Mutating a minibinder against a pyridoxamine 5'-phosphate oxidase N-terminal domain-containing protein

The surface that the binder covers is made mostly of loops, with contributions from strands and helices, and it mixes charged side chains and exposed backbone with tyrosines and small hydrophobic patches. It belongs to our target, a pyridoxamine 5'-phosphate oxidase N-terminal domain-containing protein. The binder, 69 residues long, meets it mainly through helices 1 and 4.

Target sequence: MIDPAVRQVLDSAPHAHLATLLPDGSPHAVPVYVGTEGDHVVILTGPDSRKARNLRRDPRVALSMTPADNLFHPVILRGRVVEWLDGDAAWAIIDRLAIKYTGRPYSRELHRVVALIEPDHQRAG

Starting binder sequence: MYPFEILDLIIAESKKSPEFLAKVRKLYDEYRYEELQDEIMRRIGSYGPTREEVPPVIFFEMEDLLSSI

Predicted complex (target, then binder):
Amino acid sequence: MIDPAVRQVLDSAPHAHLATLLPDGSPHAVPVYVGTEGDHVVILTGPDSRKARNLRRDPRVALSMTPADNLFHPVILRGRVVEWLDGDAAWAIIDRLAIKYTGRPYSRELHRVVALIEPDHQRAG
Amino acid sequence: MYPFEILDLIIAESKKSPEFLAKVRKLYDEYRYEELQDEIMRRIGSYGPTREEVPPVIFFEMEDLLSSI
């Protein structure tokens, strides 16, 4: 699972960027709200976003993360999406992420889903 | 103004105006983020957000928004 030092950063509302692979193999990178659910790393996304389409085709991810208050304590993680959540289960996680980052639950105006990421490499600096 | 309030304003204005949505989509897809910020401010600035409050919504929310509408 998730190393304690890595979990501590994931749970701290880090500045996190998710890398996924475009159809031609080129990298795509965007900031994401990130957290944990059990032994998975979680992100939220629109179900048909570029990152979601990339991940359905090729589930490999990389995350580069920095604690909001410490540039020199980065966390690097690689893994793969192993499950997608929708509906009430997803929204429980989505609201927890939104409250962690912004203090408020997420907007209900558009459909969102959660990707569960199983890590395979992780390093805290 | 909170990021989700700004997000909801952008969603509402995009539903009202296909022209606004098309402009926002084009600017986002072309990585023209400063022009996108200006376009959003022209459309919703009267509701009270500052220019500095828009970029977090662009970078965290826009990919997902545009895929949903």

Every structure and outcome here reflects a computed view of the interface, not a laboratory measurement. Each design makes one mutation in the baseline, meaning the best binder so far, and is compared with it.

1. Computed for lysine 15 to arginine: tighter binding to the target. Lys15, in binder helix 1, has no stable partner on the target, whereas Arg15 forms a salt bridge with target Glu109 and a hydrogen bond to its backbone. The broad guanidinium group probably helps by engaging both at once. This design becomes the baseline.

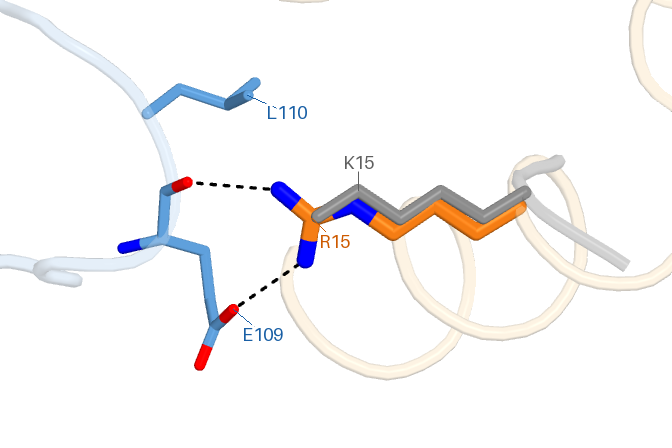
Lysine 15 to arginine near target Glu109 and Leu110, with the old side chain gray, the new one orange and target residues blue. In every panel, a dashed line is a polar contact in that particular model; a bond that most other predictions lack is treated as absent in the text.

2. With leucine 65 to glutamate on the binder, predicted affinity falls far below the baseline. Leu65 in helix 4 rests against target Leu110, and the variant has no reliable bound structure. A carboxylate is presumably costly beside that nonpolar side chain. Leucine stays.

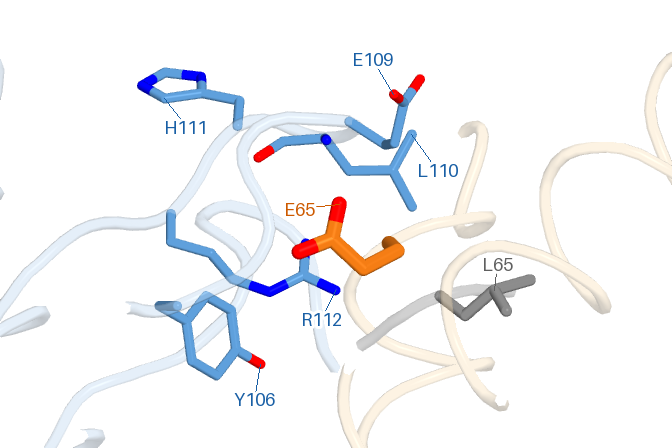
Leucine 65 to glutamate, overlaid on the baseline pose, near target Tyr106, Leu110 and Arg112.

3. In the phenylalanine 4 to methionine variant, the modelled interaction is strengthened. Phe4 in helix 1 contacts target Tyr33, Ala98, Thr102, Pro105 and Tyr106. Met4 lies along target Arg104, Tyr106 and Ser107, while binder Pro3 now meets target Thr102. A flexible hydrophobic chain may follow this loop better than a rigid ring does. Met4 joins Arg15 in the baseline.

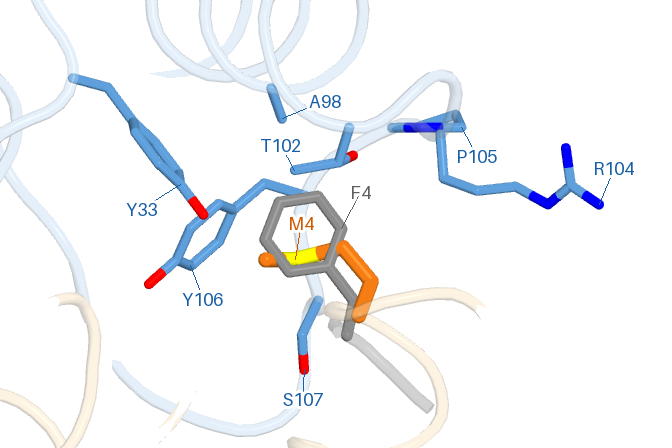
Phenylalanine 4 to methionine, with target Thr102, Arg104, Tyr106 and Ser107.

4. Changing glutamate 61 to methionine is expected to leave a far weaker binder. Glu61 in helix 4 hydrogen-bonds to target Tyr33 and Tyr106 and also leans on the latter. Methionine offers only packing against Tyr33, and binder Met4 loses touch with target Ser107. The tyrosine hydroxyls appear to need a good acceptor, and we keep glutamate.

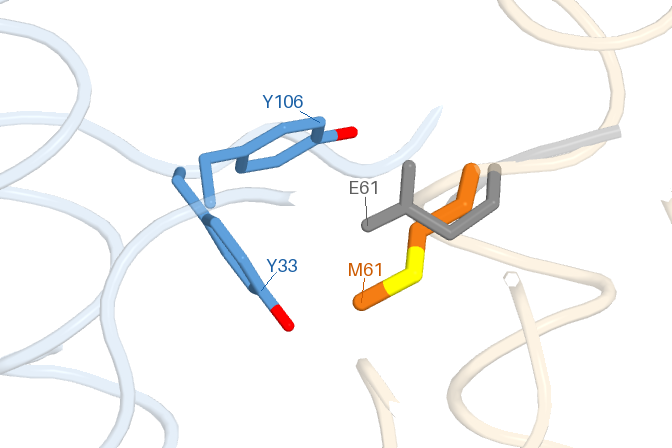
Glutamate 61 to methionine, with target Tyr33 and Tyr106.

5. With serine 67 to tryptophan, the binder is predicted to hold the target much less firmly. Ser67, late in helix 4, sits against target Asp48 and Ser49 and hydrogen-bonds to the Ser49 backbone. The variant cannot be placed with confidence, plausibly because an indole is too large for so close an approach. The baseline stands.

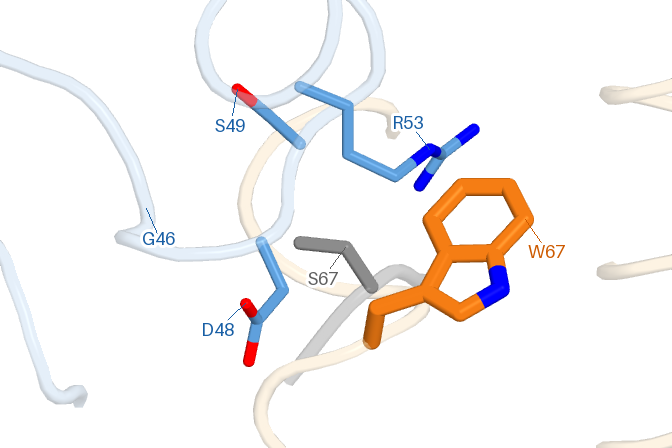
Serine 67 to tryptophan, beside target Asp48 and Ser49.

6. Once we mutate aspartate 64 to leucine, the computed interaction is severely undermined. Asp64 in helix 4 nestles against target Thr45 and Gly46, hydrogen-bonds to Thr45 and the Gly46 backbone, and forms a salt bridge with target Lys51. Leucine can supply none of these polar bonds, which may be why no convincing complex emerges. Aspartate stays.

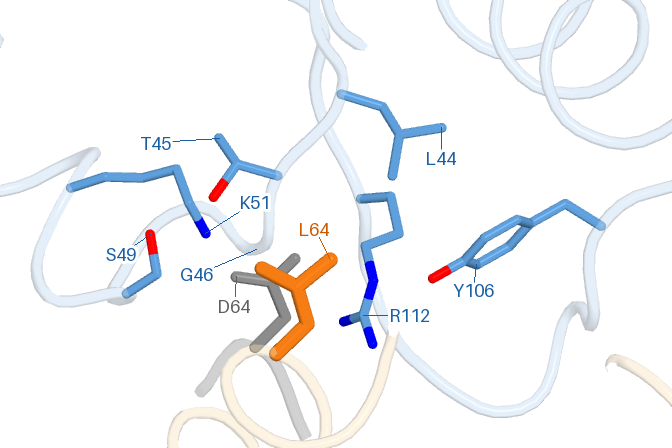
Aspartate 64 to leucine, with target Thr45, Gly46 and Lys51.

7. Computed for tyrosine 2 to serine: essentially unaltered binding. Either side chain, in the binder's opening loop, lies against target Arg104, so the aromatic ring seems to add little. With no clear gain, the baseline keeps Tyr2.

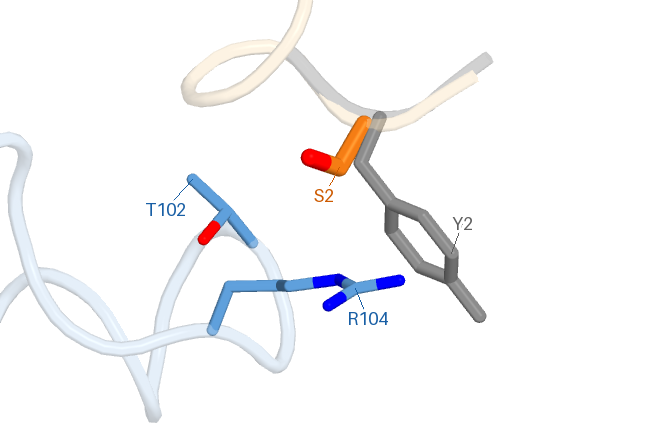
Tyrosine 2 to serine, near target Thr102 and Arg104.

8. For aspartate 8 to glycine, predicted affinity drops sharply relative to the baseline. Asp8 hydrogen-bonds to target Ser107, although it sits near the like charge of target Glu109. The variant's placement is uncertain. Any relief of repulsion is probably outweighed by losing the bond, by glycine loosening binder helix 1, or both. We keep Asp8.

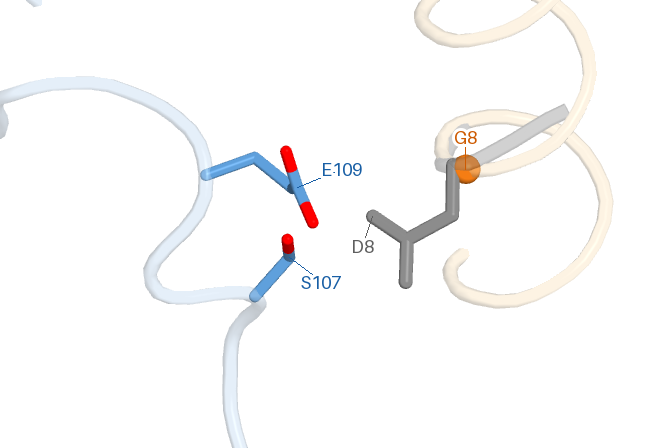
Aspartate 8 to glycine, with target Ser107 and Glu109.

9. In the aspartate 64 to glutamate variant, the modelled interaction is greatly weakened. The charge is conserved, yet no dependable binding mode appears. An extra methylene likely pushes the carboxylate out of register with target Thr45, Gly46 and Lys51. Together with the leucine result, this suggests that both polarity and length matter, and Asp64 remains.

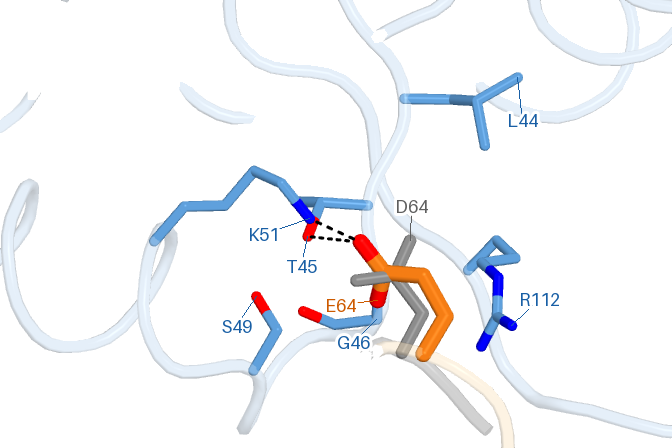
Aspartate 64 to glutamate, near target Thr45, Gly46 and Lys51.

10. Changing glutamate 63 to aspartate is expected to give a much weaker binder. Glu63 in helix 4 hydrogen-bonds to target His28 and the backbone of target Arg50 and Lys51, pairs with the Lys51 charge, and lies against target Ser49 and Arg50. Asp63 only grazes Ser49, Arg50 and Lys51, apparently too short to complete the network. Glutamate stays.

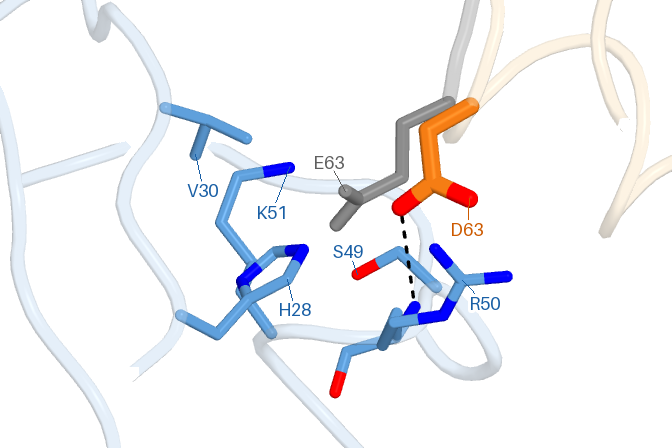
Glutamate 63 to aspartate, with target His28, Ser49, Arg50 and Lys51.

11. With glutamate 61 to tryptophan, the predicted hold on the target is far less firm. No trustworthy complex is available to inspect, but a bulky indole would be a poor substitute for the carboxylate that accepts hydrogen bonds from target Tyr33 and Tyr106. The mutation is dropped.

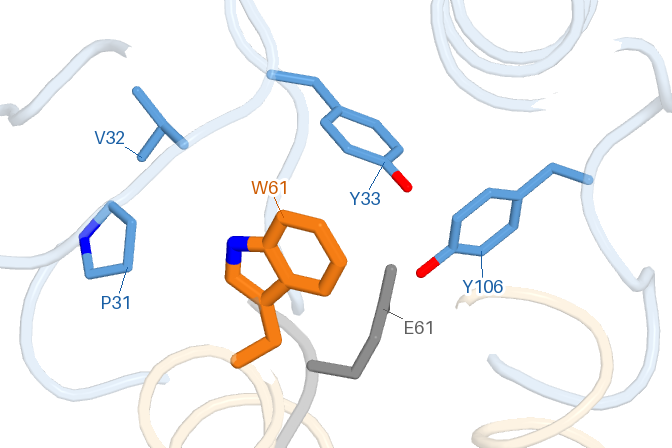
Glutamate 61 to tryptophan, near target Pro31, Tyr33 and Tyr106.

12. Once we mutate leucine 7 to alanine, the computed interaction is badly undermined. Leu7 in helix 1 only brushes target Tyr106 and Ser107, so its contacts do not explain why the variant lacks a well-defined bound position. It may support the binder's own fold, and it is retained.

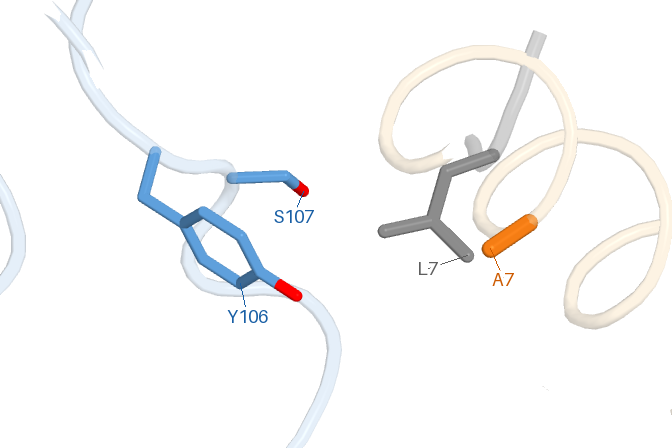
Leucine 7 to alanine, beside target Tyr106 and Ser107.

13. Computed for methionine 4 to glutamine: weaker binding to the target. Gln4 still touches target Tyr106 and gains a hydrogen bond to the target's Ser107 backbone, but gives up methionine's packing against Arg104 and Ser107. The new bond apparently does not repay that loss, so Met4 stays.

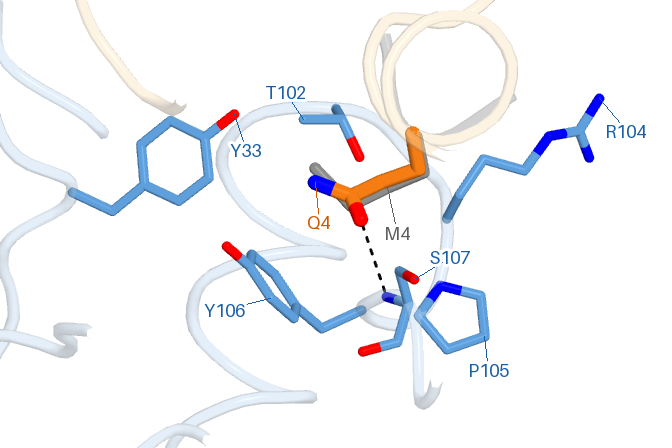
Methionine 4 to glutamine, with target Arg104, Tyr106 and Ser107.

14. For arginine 15 to asparagine, predicted affinity is far lower than the baseline's. The salt bridge and backbone hydrogen bond to target Glu109 disappear, and Asn15 finds no lasting contact instead. It is short and neutral, and since lysine also fails to engage, the advantage probably lies in arginine's reach and guanidinium group. We keep Arg15.

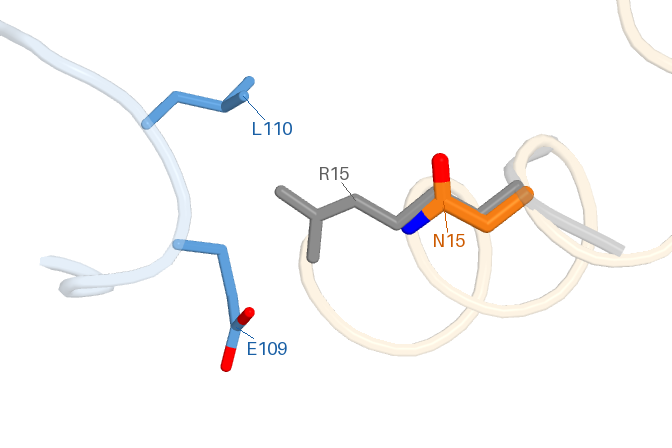
Arginine 15 to asparagine, near target Glu109 and Leu110.

15. In the glutamate 61 to arginine variant, the modelled interaction is much weakened. A longer, positive donor replaces the acceptor facing target Tyr33 and Tyr106, and the docking becomes unreliable. Methionine, tryptophan and arginine differ widely, so the missing carboxylate is the likeliest common cause. Glu61 remains.

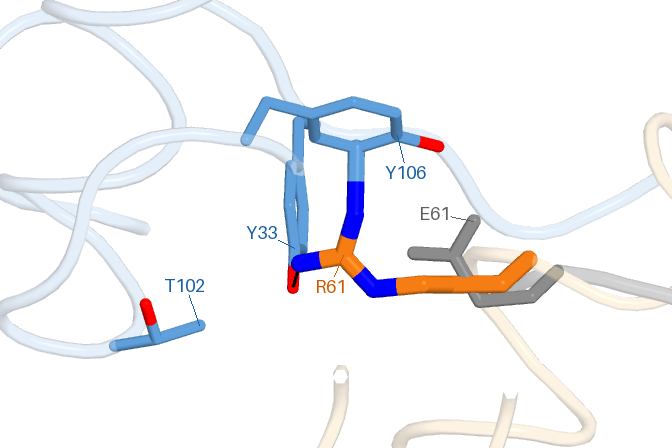
Glutamate 61 to arginine, with target Tyr33, Thr102 and Tyr106.

16. Changing serine 67 to asparagine is expected to leave a far weaker binder. Asparagine could in principle hydrogen-bond to the backbone of target Ser49 as serine does, yet no credible complex results. As with tryptophan, size is the probable obstacle, even for this modest increase. Serine stays.

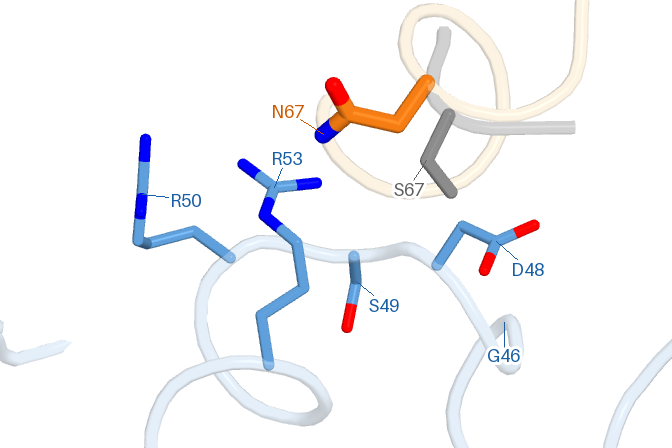
Serine 67 to asparagine, near target Asp48, Ser49 and Arg50.

17. With glutamate 63 to tyrosine, the binder is predicted to grip the target far less firmly. Its bound position is unresolved. Tyrosine has length but no negative charge for the site around target His28, Arg50 and Lys51, whereas aspartate has the charge without the length. The site seems to require both, and Glu63 is kept.

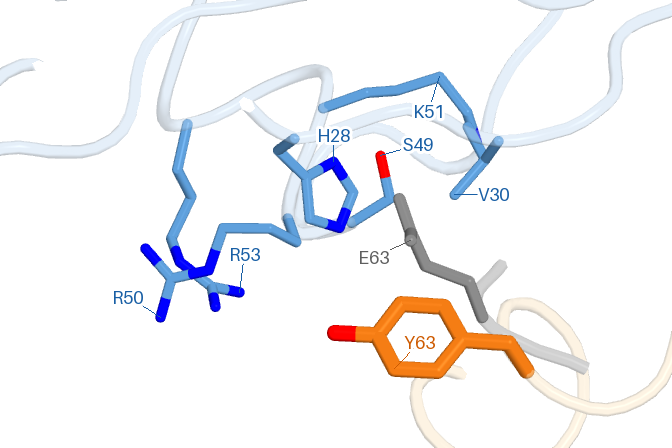
Glutamate 63 to tyrosine, with target His28, Arg50 and Lys51.

18. Once we mutate serine 68 to proline, the computed interaction is heavily undermined. Ser68, at the end of helix 4, touches target Leu110 and hydrogen-bonds to target Arg112. Proline removes the hydroxyl and may distort the last helical turn, and either could account for the variant's uncertain placement. The baseline is unchanged.

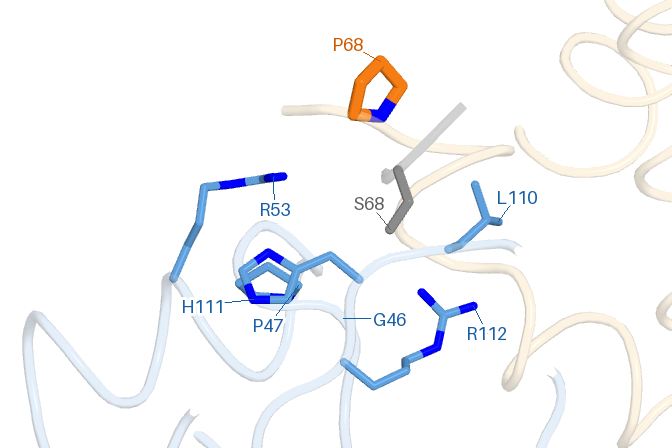
Serine 68 to proline, overlaid on the baseline pose, near target Leu110 and Arg112.

19. Computed for phenylalanine 59 to alanine: tighter binding to the target. In the baseline, Phe59 in helix 4 makes only glancing contact with target Pro31, and Ala59 does the same. The contacts therefore do not explain the gain, though the ring appears dispensable. This mutation is carried forward.

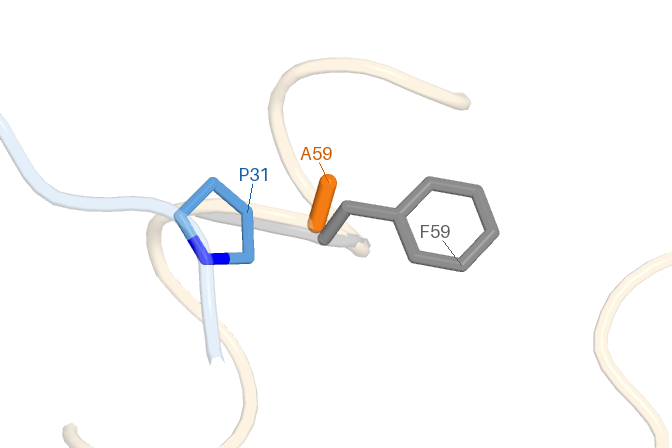
Phenylalanine 59 to alanine, beside target Pro31.

The best design overall is design 19, which combines lysine 15 to arginine, phenylalanine 4 to methionine and phenylalanine 59 to alanine. It is predicted to bind far better than the starting binder, and its interface is modelled with confidence.

Final binder sequence: MYPMEILDLIIAESRKSPEFLAKVRKLYDEYRYEELQDEIMRRIGSYGPTREEVPPVIAFEMEDLLSSI

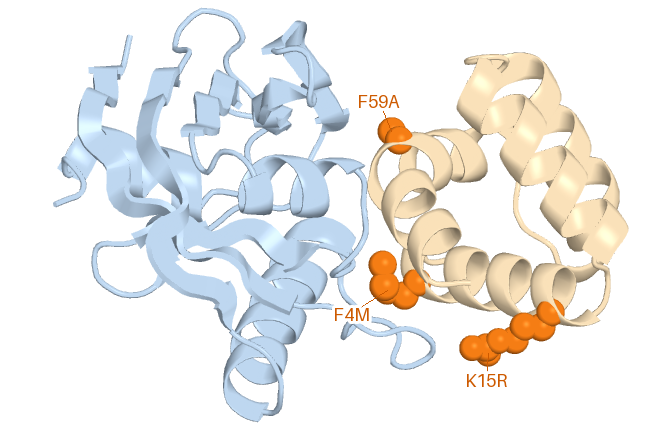
The whole final complex, with the target pale blue, the binder pale orange and the side chains that differ from the start as orange spheres.

What does this target want from a binder? The predictions favor precisely sized polar side chains on binder helix 4. Glu61 accepts hydrogen bonds from target Tyr33 and Tyr106, the long Glu63 reaches target His28, Arg50 and Lys51, and the short Asp64 fits target Thr45, Gly46 and Lys51. Small serines at binder positions 67 and 68 bond to target Ser49 and Arg112, respectively. Alongside them, binder Leu65 gives target Leu110 a hydrophobic partner. Binder Phe60 covers target Pro31 to Tyr33, though no mutation tests it.

On binder helix 1, the predictions favor a flexible, hydrophobic methionine at position 4, aspartate at 8 for target Ser107, arginine at 15 for target Glu109, and leucine over alanine at 7. Aromatic rings seem unnecessary at binder position 2, where serine does about as well, and at 59, where alanine does better. The changes to avoid are removing or resizing the interface carboxylates of helix 4, enlarging Ser67, putting an acid in place of Leu65, and introducing glycine at 8 or proline at 68.